# Tuning a minibinder against a TfoX N-terminal domain

The target is a bacterial TfoX N-terminal domain-containing protein.

Target sequence: MSRQFADHICDVLSPLGPVTARAMFGGFGIYLDGLMFGLIAWDTLFLKADDGNRAMFEDAGAARFKPWEDRPMTMPYWEVPADVLEDGAQLCAWGRAAFDAALRTRKPKSKRTGKGRR

Starting binder: FEELVIFLIKNFGPQELKKILFFIMIYLSDKMGMVAPELEKAQKRILSLVDKYGSPETKRVVHAN

Predicted structure:
Amino acid sequence: MSRQFADHICDVLSPLGPVTARAMFGGFGIYLDGLMFGLIAWDTLFLKADDGNRAMFEDAGAARFKPWEDRPMTMPYWEVPADVLEDGAQLCAWGRAAFDAALRTRKPKSKRTGKGRR
Amino acid sequence: FEELVIFLIKNFGPQELKKILFFIMIYLSDKMGMVAPELEKAQKRILSLVDKYGSPETKRVVHAN
């Protein structure tokens, strides 16, 4: 786990815009336009997916982020395969899809008590 | 949330606490829809609770990234 890996990811993803990495409790959150769309844990990059981009991870046989082995808890982040990490154009394509997924998740506007968000 | 964080500080060892806090940040982003400024404030608040209620070892481990 190192800041160098996080900095490298941000450099490779820079065609998407001003991508940043922020340290958080032993890992990093990966952000664009204030939205977290990736995370780094254990020197492994995970990218956000929803129904719109999940197929690319499933087709690659990627594992879903599972913070505990002994719990059925998962998050909508998937491990990026090594061959994608090594190909900057491919990583940017996957990163753009992940950012689009983050935008879709945020698209519902109000966070007030309209539909029982509490 | 502060009560939950204080409970976690008092009931988990330093390494497990750090892992739980990482997950909490992801949860705040994904489920609560928090964006970068809100997440920054939340992280600072969590760190202040760790400083106030954590053992010296817990503070060292949690701050060490």
């Amino acid at each position: 786990m190192s800041r160098q890996f996080a900095d490298h990811i941000c450099d490779v993803l820079s065609p998407l815009g001003p991508v940043t990495a922020r340290a958080m409790f032993g890992g990093f959150g990966i952000y664009l336009d204030g939205l977290m769309f990736g995370l780094i844990a254990w020197d492994t990059l995970f990218l956000k997916a929803d129904d719109g981009n999940r197929a690319m991870f499933e087709d690659a046989g990627a594992a879903r982020f599972k913070p505990w082995e002994d719990r059925p808890m998962t998050m909508p982040y998937w491990e990026v395969p090594a061959d994608v990490l090594e190909d900057g154009a491919q990583l940017c394509a996957w990163g753009r899809a992940a950012f689009d997924a983050a935008l879709r998740t945020r698209k519902p506007k109000s966070k007030r008590t309209g539909k029982g968000r509490r | 949330f502060e009560e939950l964080v204080i409970f976690l500080i008092k009931n988990f060892g330093p390494q497990e606490l750090k892992k739980i806090l990482f997950f909490i940040m992801i949860y705040l982003s994904d489920k609560m829809g928090m964006v970068a400024p809100e997440l920054e404030k939340a992280q600072k608040r969590i760190l202040s609770l760790v400083d106030k209620y954590g053992s010296p070892e817990t503070k060292r481990v949690v701050h060490a990234n």

Nothing here has been tested at the bench, so all structures and effects on binding are predictions.

## Helix 2 and the start of helix 3

What happens with I20N + L21T, in the binder's helix 2?

Result: The variant scores below its parent, the starting design. The new side chains still touch the target's Trp68 and Phe25, respectively, but polar groups probably suit these aromatic rings less well. Binder Glu16 also loses its hydrogen bond to Trp68.

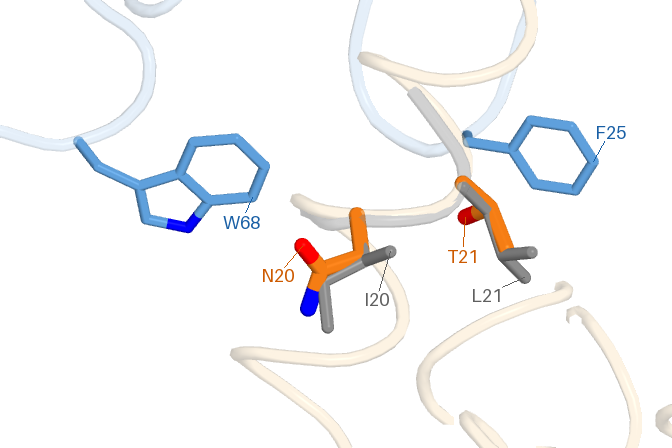
I20N + L21T beside target Phe25 and Trp68, with old side chains in gray, new ones in orange and target residues in blue. Dashes in these pictures mark polar contacts in a single prediction; only those that persist from model to model count as bonds in the text.

How does F22L + A36E fare, spanning helices 2 and 3?

Result: The pair is computed to be favorable and becomes the parent. Binder Phe22 reaches the target's Met24, Phe25, Gly27, Leu39 and Ala41, while leucine keeps only Met24. Glu36 retains alanine's contacts with target Tyr31 and Gly34, adding a salt bridge to Arg22 and a hydrogen bond to Thr20. Those bonds may help, but the two mutations cannot be credited separately.

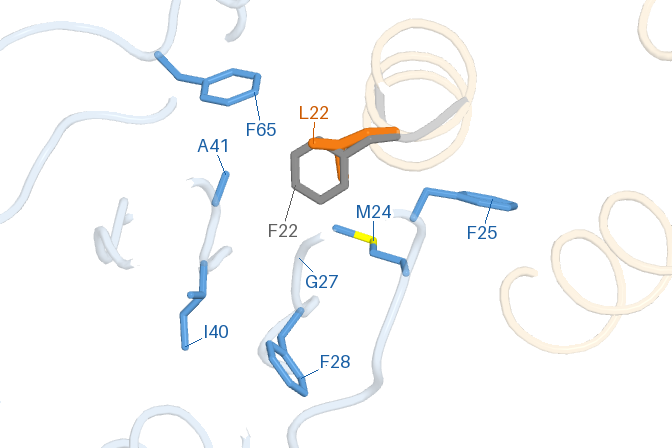
F22L with target residues including Met24, Phe25 and Ala41.

What does K19N do in helix 2?

Result: It scores below the parent. Binder Lys19 lies against the target's Pro67 and Trp68 and hydrogen-bonds to the Pro67 backbone. Asparagine only grazes this loop, apparently too short to do the same job.

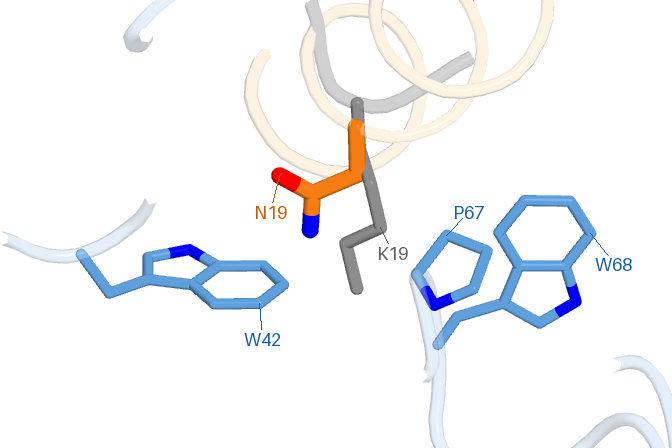
K19N near target Trp42, Pro67 and Trp68.

## The connecting loop and its flanking helices

What about V35D, in the loop between helices 2 and 3?

Result: This mutation scores above the parent and is kept. Both valine and aspartate merely brush the target's Gly34, so the contacts here do not explain the gain.

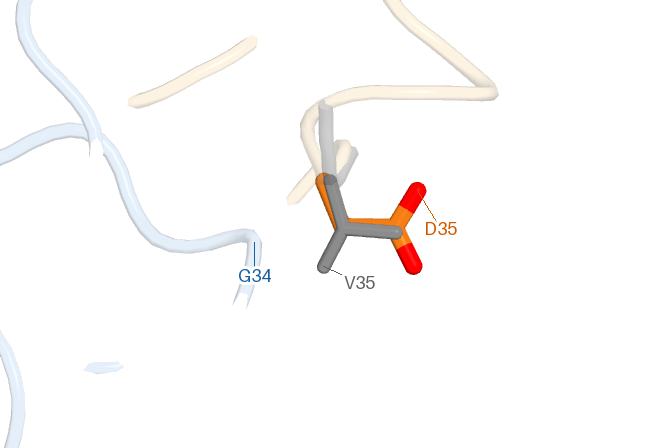
V35D next to target Gly34.

How does helix 3 respond to L39F?

Result: L39F is computed to be strongly unfavorable. Binder Leu39 rests against target Tyr31, whereas phenylalanine meets Arg22 and Met24 instead. Binder Glu36 loses its backbone hydrogen bond to target Gly34, suggesting that the bulkier ring shifts how the helix sits.

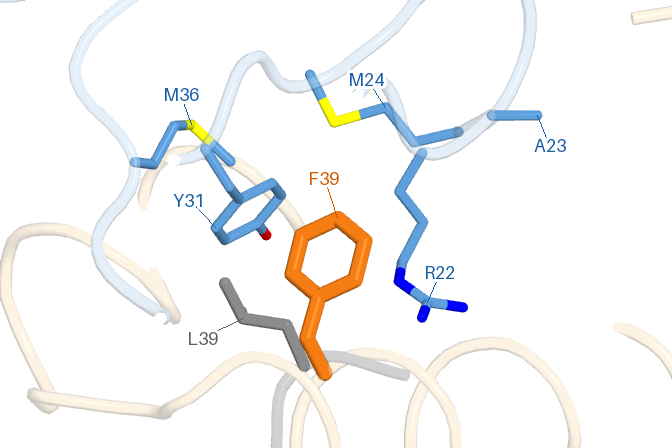
L39F among target Arg22, Met24 and Tyr31.

What comes of E16W in helix 2?

Result: The variant scores far below the parent. Binder Glu16 hydrogen-bonds to the target's Trp68, and tryptophan offers only ring contact. The site seems to prefer an acceptor for the indole NH over extra hydrophobic surface.

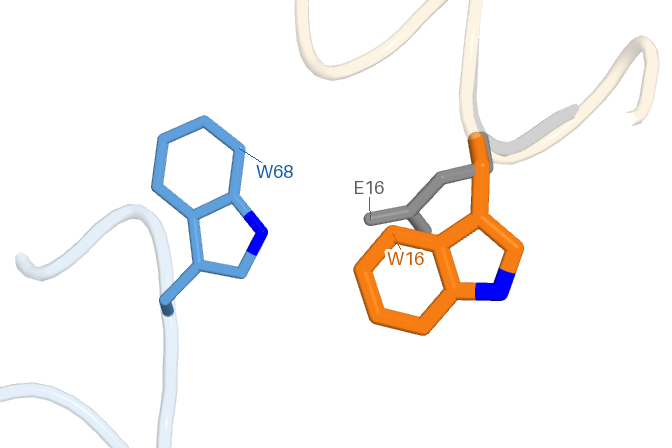
E16W beside target Trp68.

And E36Y, in helix 3?

Result: The change is computed to be unfavorable. Tyrosine keeps the contacts with target Tyr31 and Gly34 and can hydrogen-bond to Arg22. It lacks glutamate's salt bridge to that arginine and its hydrogen bond to Thr20, which plausibly accounts for the drop.

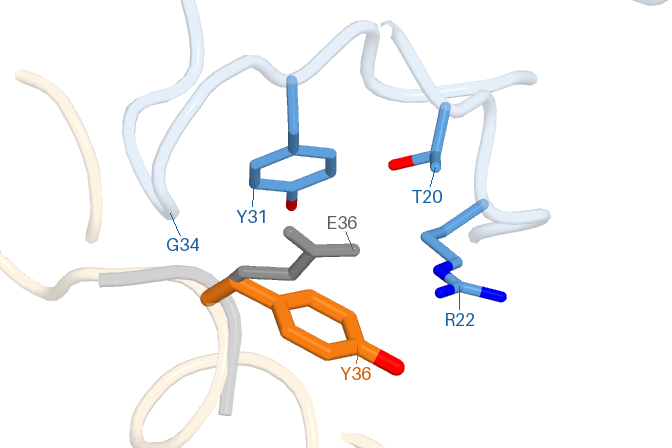
E36Y with target Thr20, Arg22, Tyr31 and Gly34.

## The target's hydrophobic surface and its rim

Where does I26V, in helix 2, leave the design?

Result: It scores above the parent and is carried forward. Valine keeps isoleucine's contacts with target Leu39, Met75 and Tyr77 but gives up Phe65. Binder Phe23 now reaches target Thr74, so one methyl group fewer may let the helix settle more comfortably.

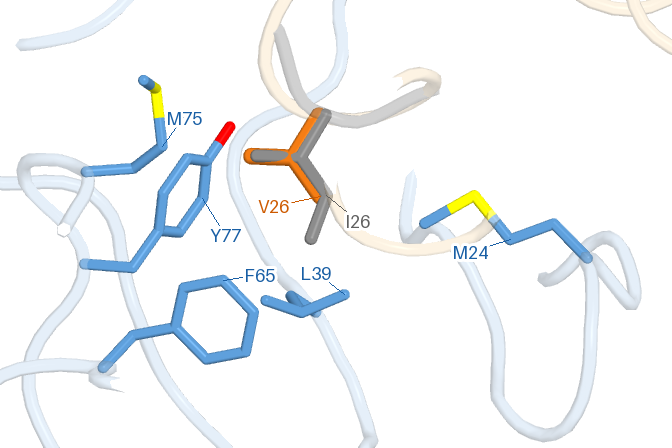
I26V amid target Leu39, Phe65, Met75 and Tyr77.

What is the effect of K19V + L21F, both in helix 2?

Result: Together they are computed to be very unfavorable. Val19 still touches target Pro67 and Trp68, but its side chain cannot hydrogen-bond to the Pro67 backbone. Phe21 meets target Phe25 as leucine does, and binder Glu16 loses its bond to Trp68. The lost bonds are likely contributors, though either mutation could be responsible.

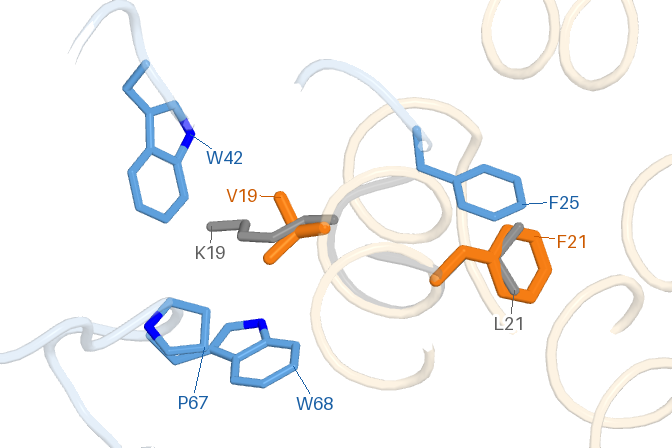
K19V + L21F with target Phe25, Trp42, Pro67 and Trp68.

How does E36D + Q43M play out in helix 3?

Result: This variant lands far below the parent. The shorter Asp36 preserves the salt bridge to target Arg22 but loses the hydrogen bond to Thr20. Met43 stays against target Met24 and Phe25, without glutamine's hydrogen bond to the Ala23 backbone. Either loss, or both, could matter.

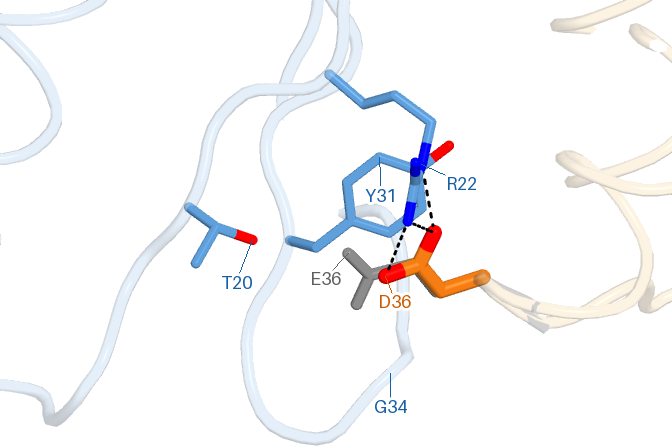
E36D near target Thr20, Arg22, Tyr31 and Gly34.

What about F23L + E38D, in helices 2 and 3?

Result: The combination is computed to be highly unfavorable. Binder Phe23 spans the target's Phe65, Pro67, Trp68, Met73, Thr74 and Met75, and leucine no longer reaches the Met73 to Met75 stretch. Position 38 trades a salt bridge with target Arg112 for one with Lys109. The smaller hydrophobic footprint is the likelier cause, though it is not tested alone.

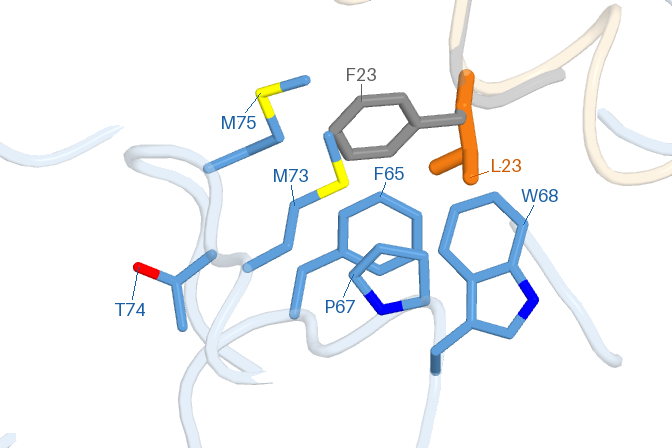
F23L facing target Phe65, Pro67, Trp68 and Met73 to Met75.

How does I20E + N65L, in helix 2 and at the C-terminus, compare?

Result: It scores well below the parent. Glu20 adds a hydrogen bond to target Trp68 and a salt bridge to Arg71, but binder Glu16 loses its own bond to Trp68. Leu65 touches target Ala23, Met24 and Phe25 while giving up asparagine's hydrogen bond to the Gly26 backbone. The new contacts apparently fail to offset the losses.

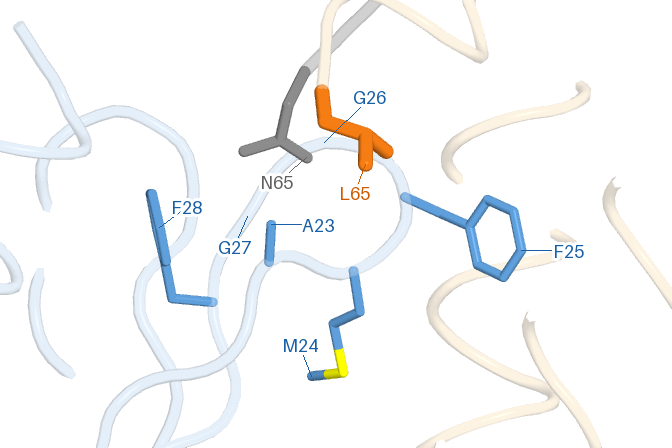
N65L along the target's Ala23 to Phe28 segment.

## Around the edges of the interface

What does R45K do in helix 3?

Result: It scores about level with the parent, which stays. Neither side chain makes lasting contact with the target, and the positive charge is preserved.

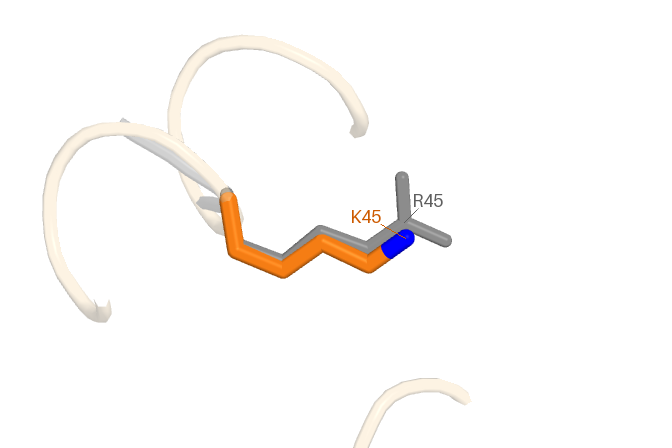
R45K, with no target residue close enough to draw.

And D30E, in helix 2?

Result: The mutation is computed to be roughly neutral and is not kept. Both acids form a salt bridge with target Lys48 and touch Met75 and Pro76. Glutamate adds a hydrogen bond to Tyr77 without a clear benefit, perhaps because its extra flexibility has a cost.

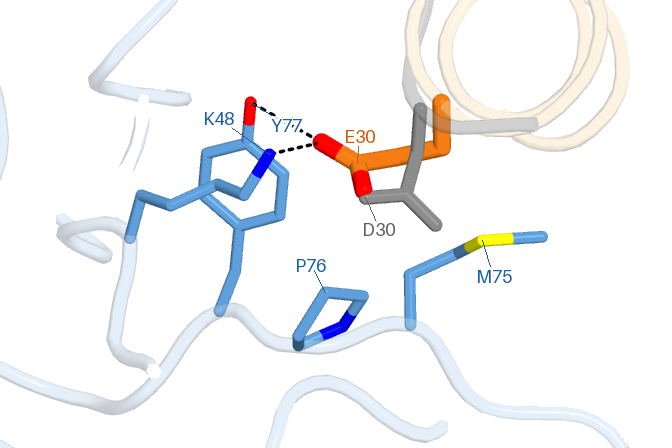
D30E with target Lys48, Met75, Pro76 and Tyr77.

What happens with F1M, at the binder's N-terminus?

Result: F1M is computed to be favorable, giving a new parent. Neither residue has a persistent target contact, so the interface offers no explanation.

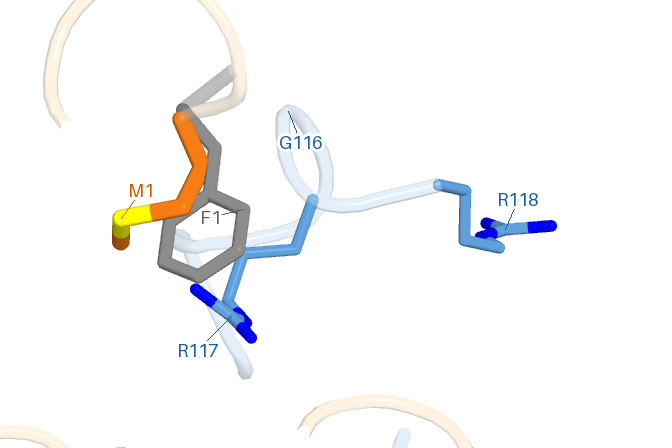
F1M near target Gly116, Arg117 and Arg118.

## Helix 2 against the target's loops

How does M1S + F23E, at the N-terminus and in helix 2, turn out?

Result: The variant scores below the parent. Ser1 only skims target Arg118. Glu23 gains a hydrogen bond to target Trp68 and a salt bridge to Arg71, but loses phenylalanine's contacts with Phe65 and Thr74, and binder Glu16 loses its Trp68 bond. A charge probably suits this largely nonpolar patch poorly, though Ser1 may also contribute.

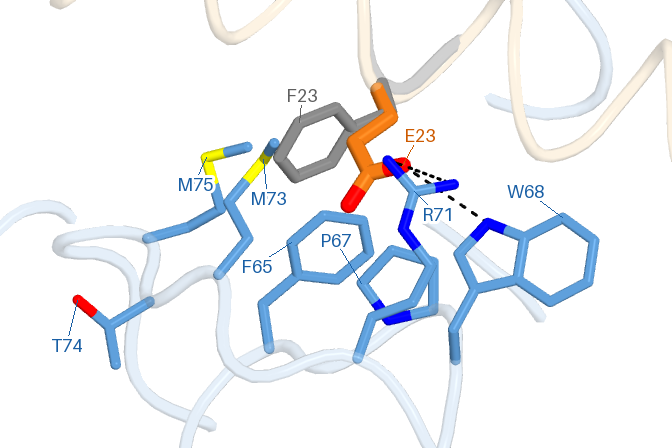
F23E with target residues including Phe65, Trp68, Arg71 and Met75.

What follows from the charge reversal E16K?

Result: It is computed to be unfavorable. Lysine makes no sustained target contact, so glutamate's bond to target Trp68 disappears, and binder Lys19 lets go of target Pro67. As with E16W, losing the acceptor is a plausible cause.

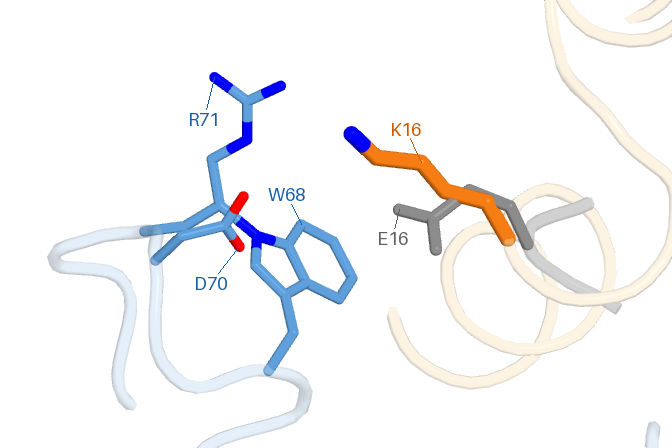
E16K near target Trp68, Asp70 and Arg71.

How does L22I compare?

Result: It falls below the parent. Leucine sits against target Met24, while isoleucine only lightly touches Met24, Phe25 and Phe65. Binder Asn65 also loses its hydrogen bond to target Gly26, although Ala64 gains a backbone bond there. Branching closer to the backbone may fit this spot less well.

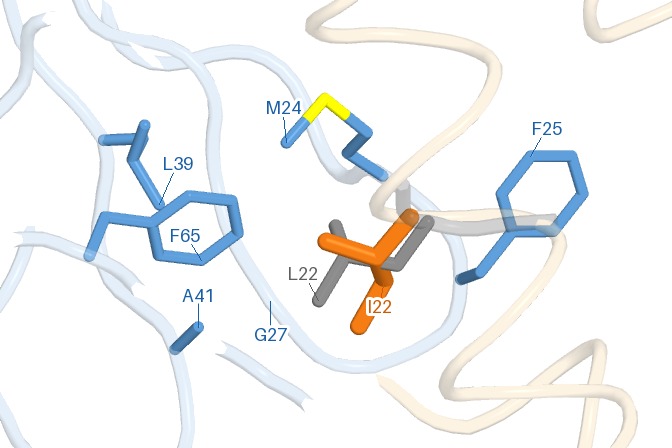
L22I among target residues including Met24, Phe25 and Phe65.

## What this target wants from a binder

The best design carries F1M + F22L + I26V + V35D + A36E. It scores far above the start, with a confidently predicted interface.

Final binder: MEELVIFLIKNFGPQELKKILLFIMVYLSDKMGMDEPELEKAQKRILSLVDKYGSPETKRVVHAN

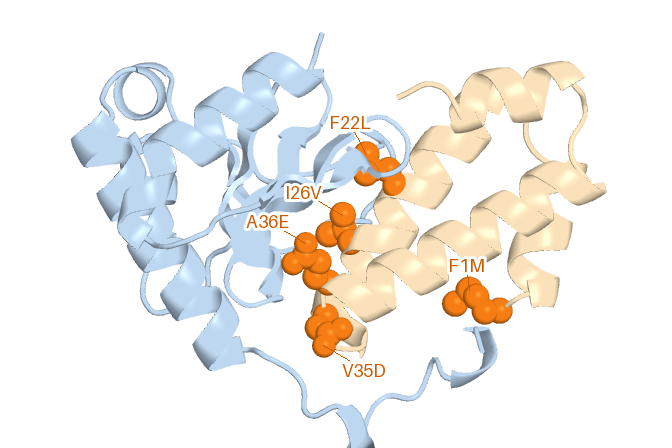
The final complex, with the target in pale blue, the binder in pale orange and side chains that differ from the start as orange spheres.

The predictions favor a hydrophobic face on helix 2: an aromatic Phe23 across the target's Phe65 to Met75 region, a compact Val26 by Met75 and Tyr77, and leucine over isoleucine at position 22. Binder Ile20 covers target Trp68, while Leu21, Met25, Ile46, Leu47 and Val62 surround target Phe25. On helix 3, leucine is preferred to phenylalanine at position 39.

Around that core, they favor polar groups with the right reach: binder Glu16 for target Trp68, Lys19 for the Pro67 backbone, Glu36 for Arg22 and Thr20, and either acid at position 30 for Lys48. In the final model, binder Asp35 and Glu38 also pair with target Lys109. Binder Gln43 and Asn65 bond to the target's backbone and look worth keeping, though each is changed only alongside another mutation.

The predictions argue against extra bulk at position 39, losing the acceptor at 16 and shortening Lys19. With less certainty, since the evidence comes from paired mutations, they also disfavor polar replacements at 20, 21 and 23, even where a new salt bridge forms.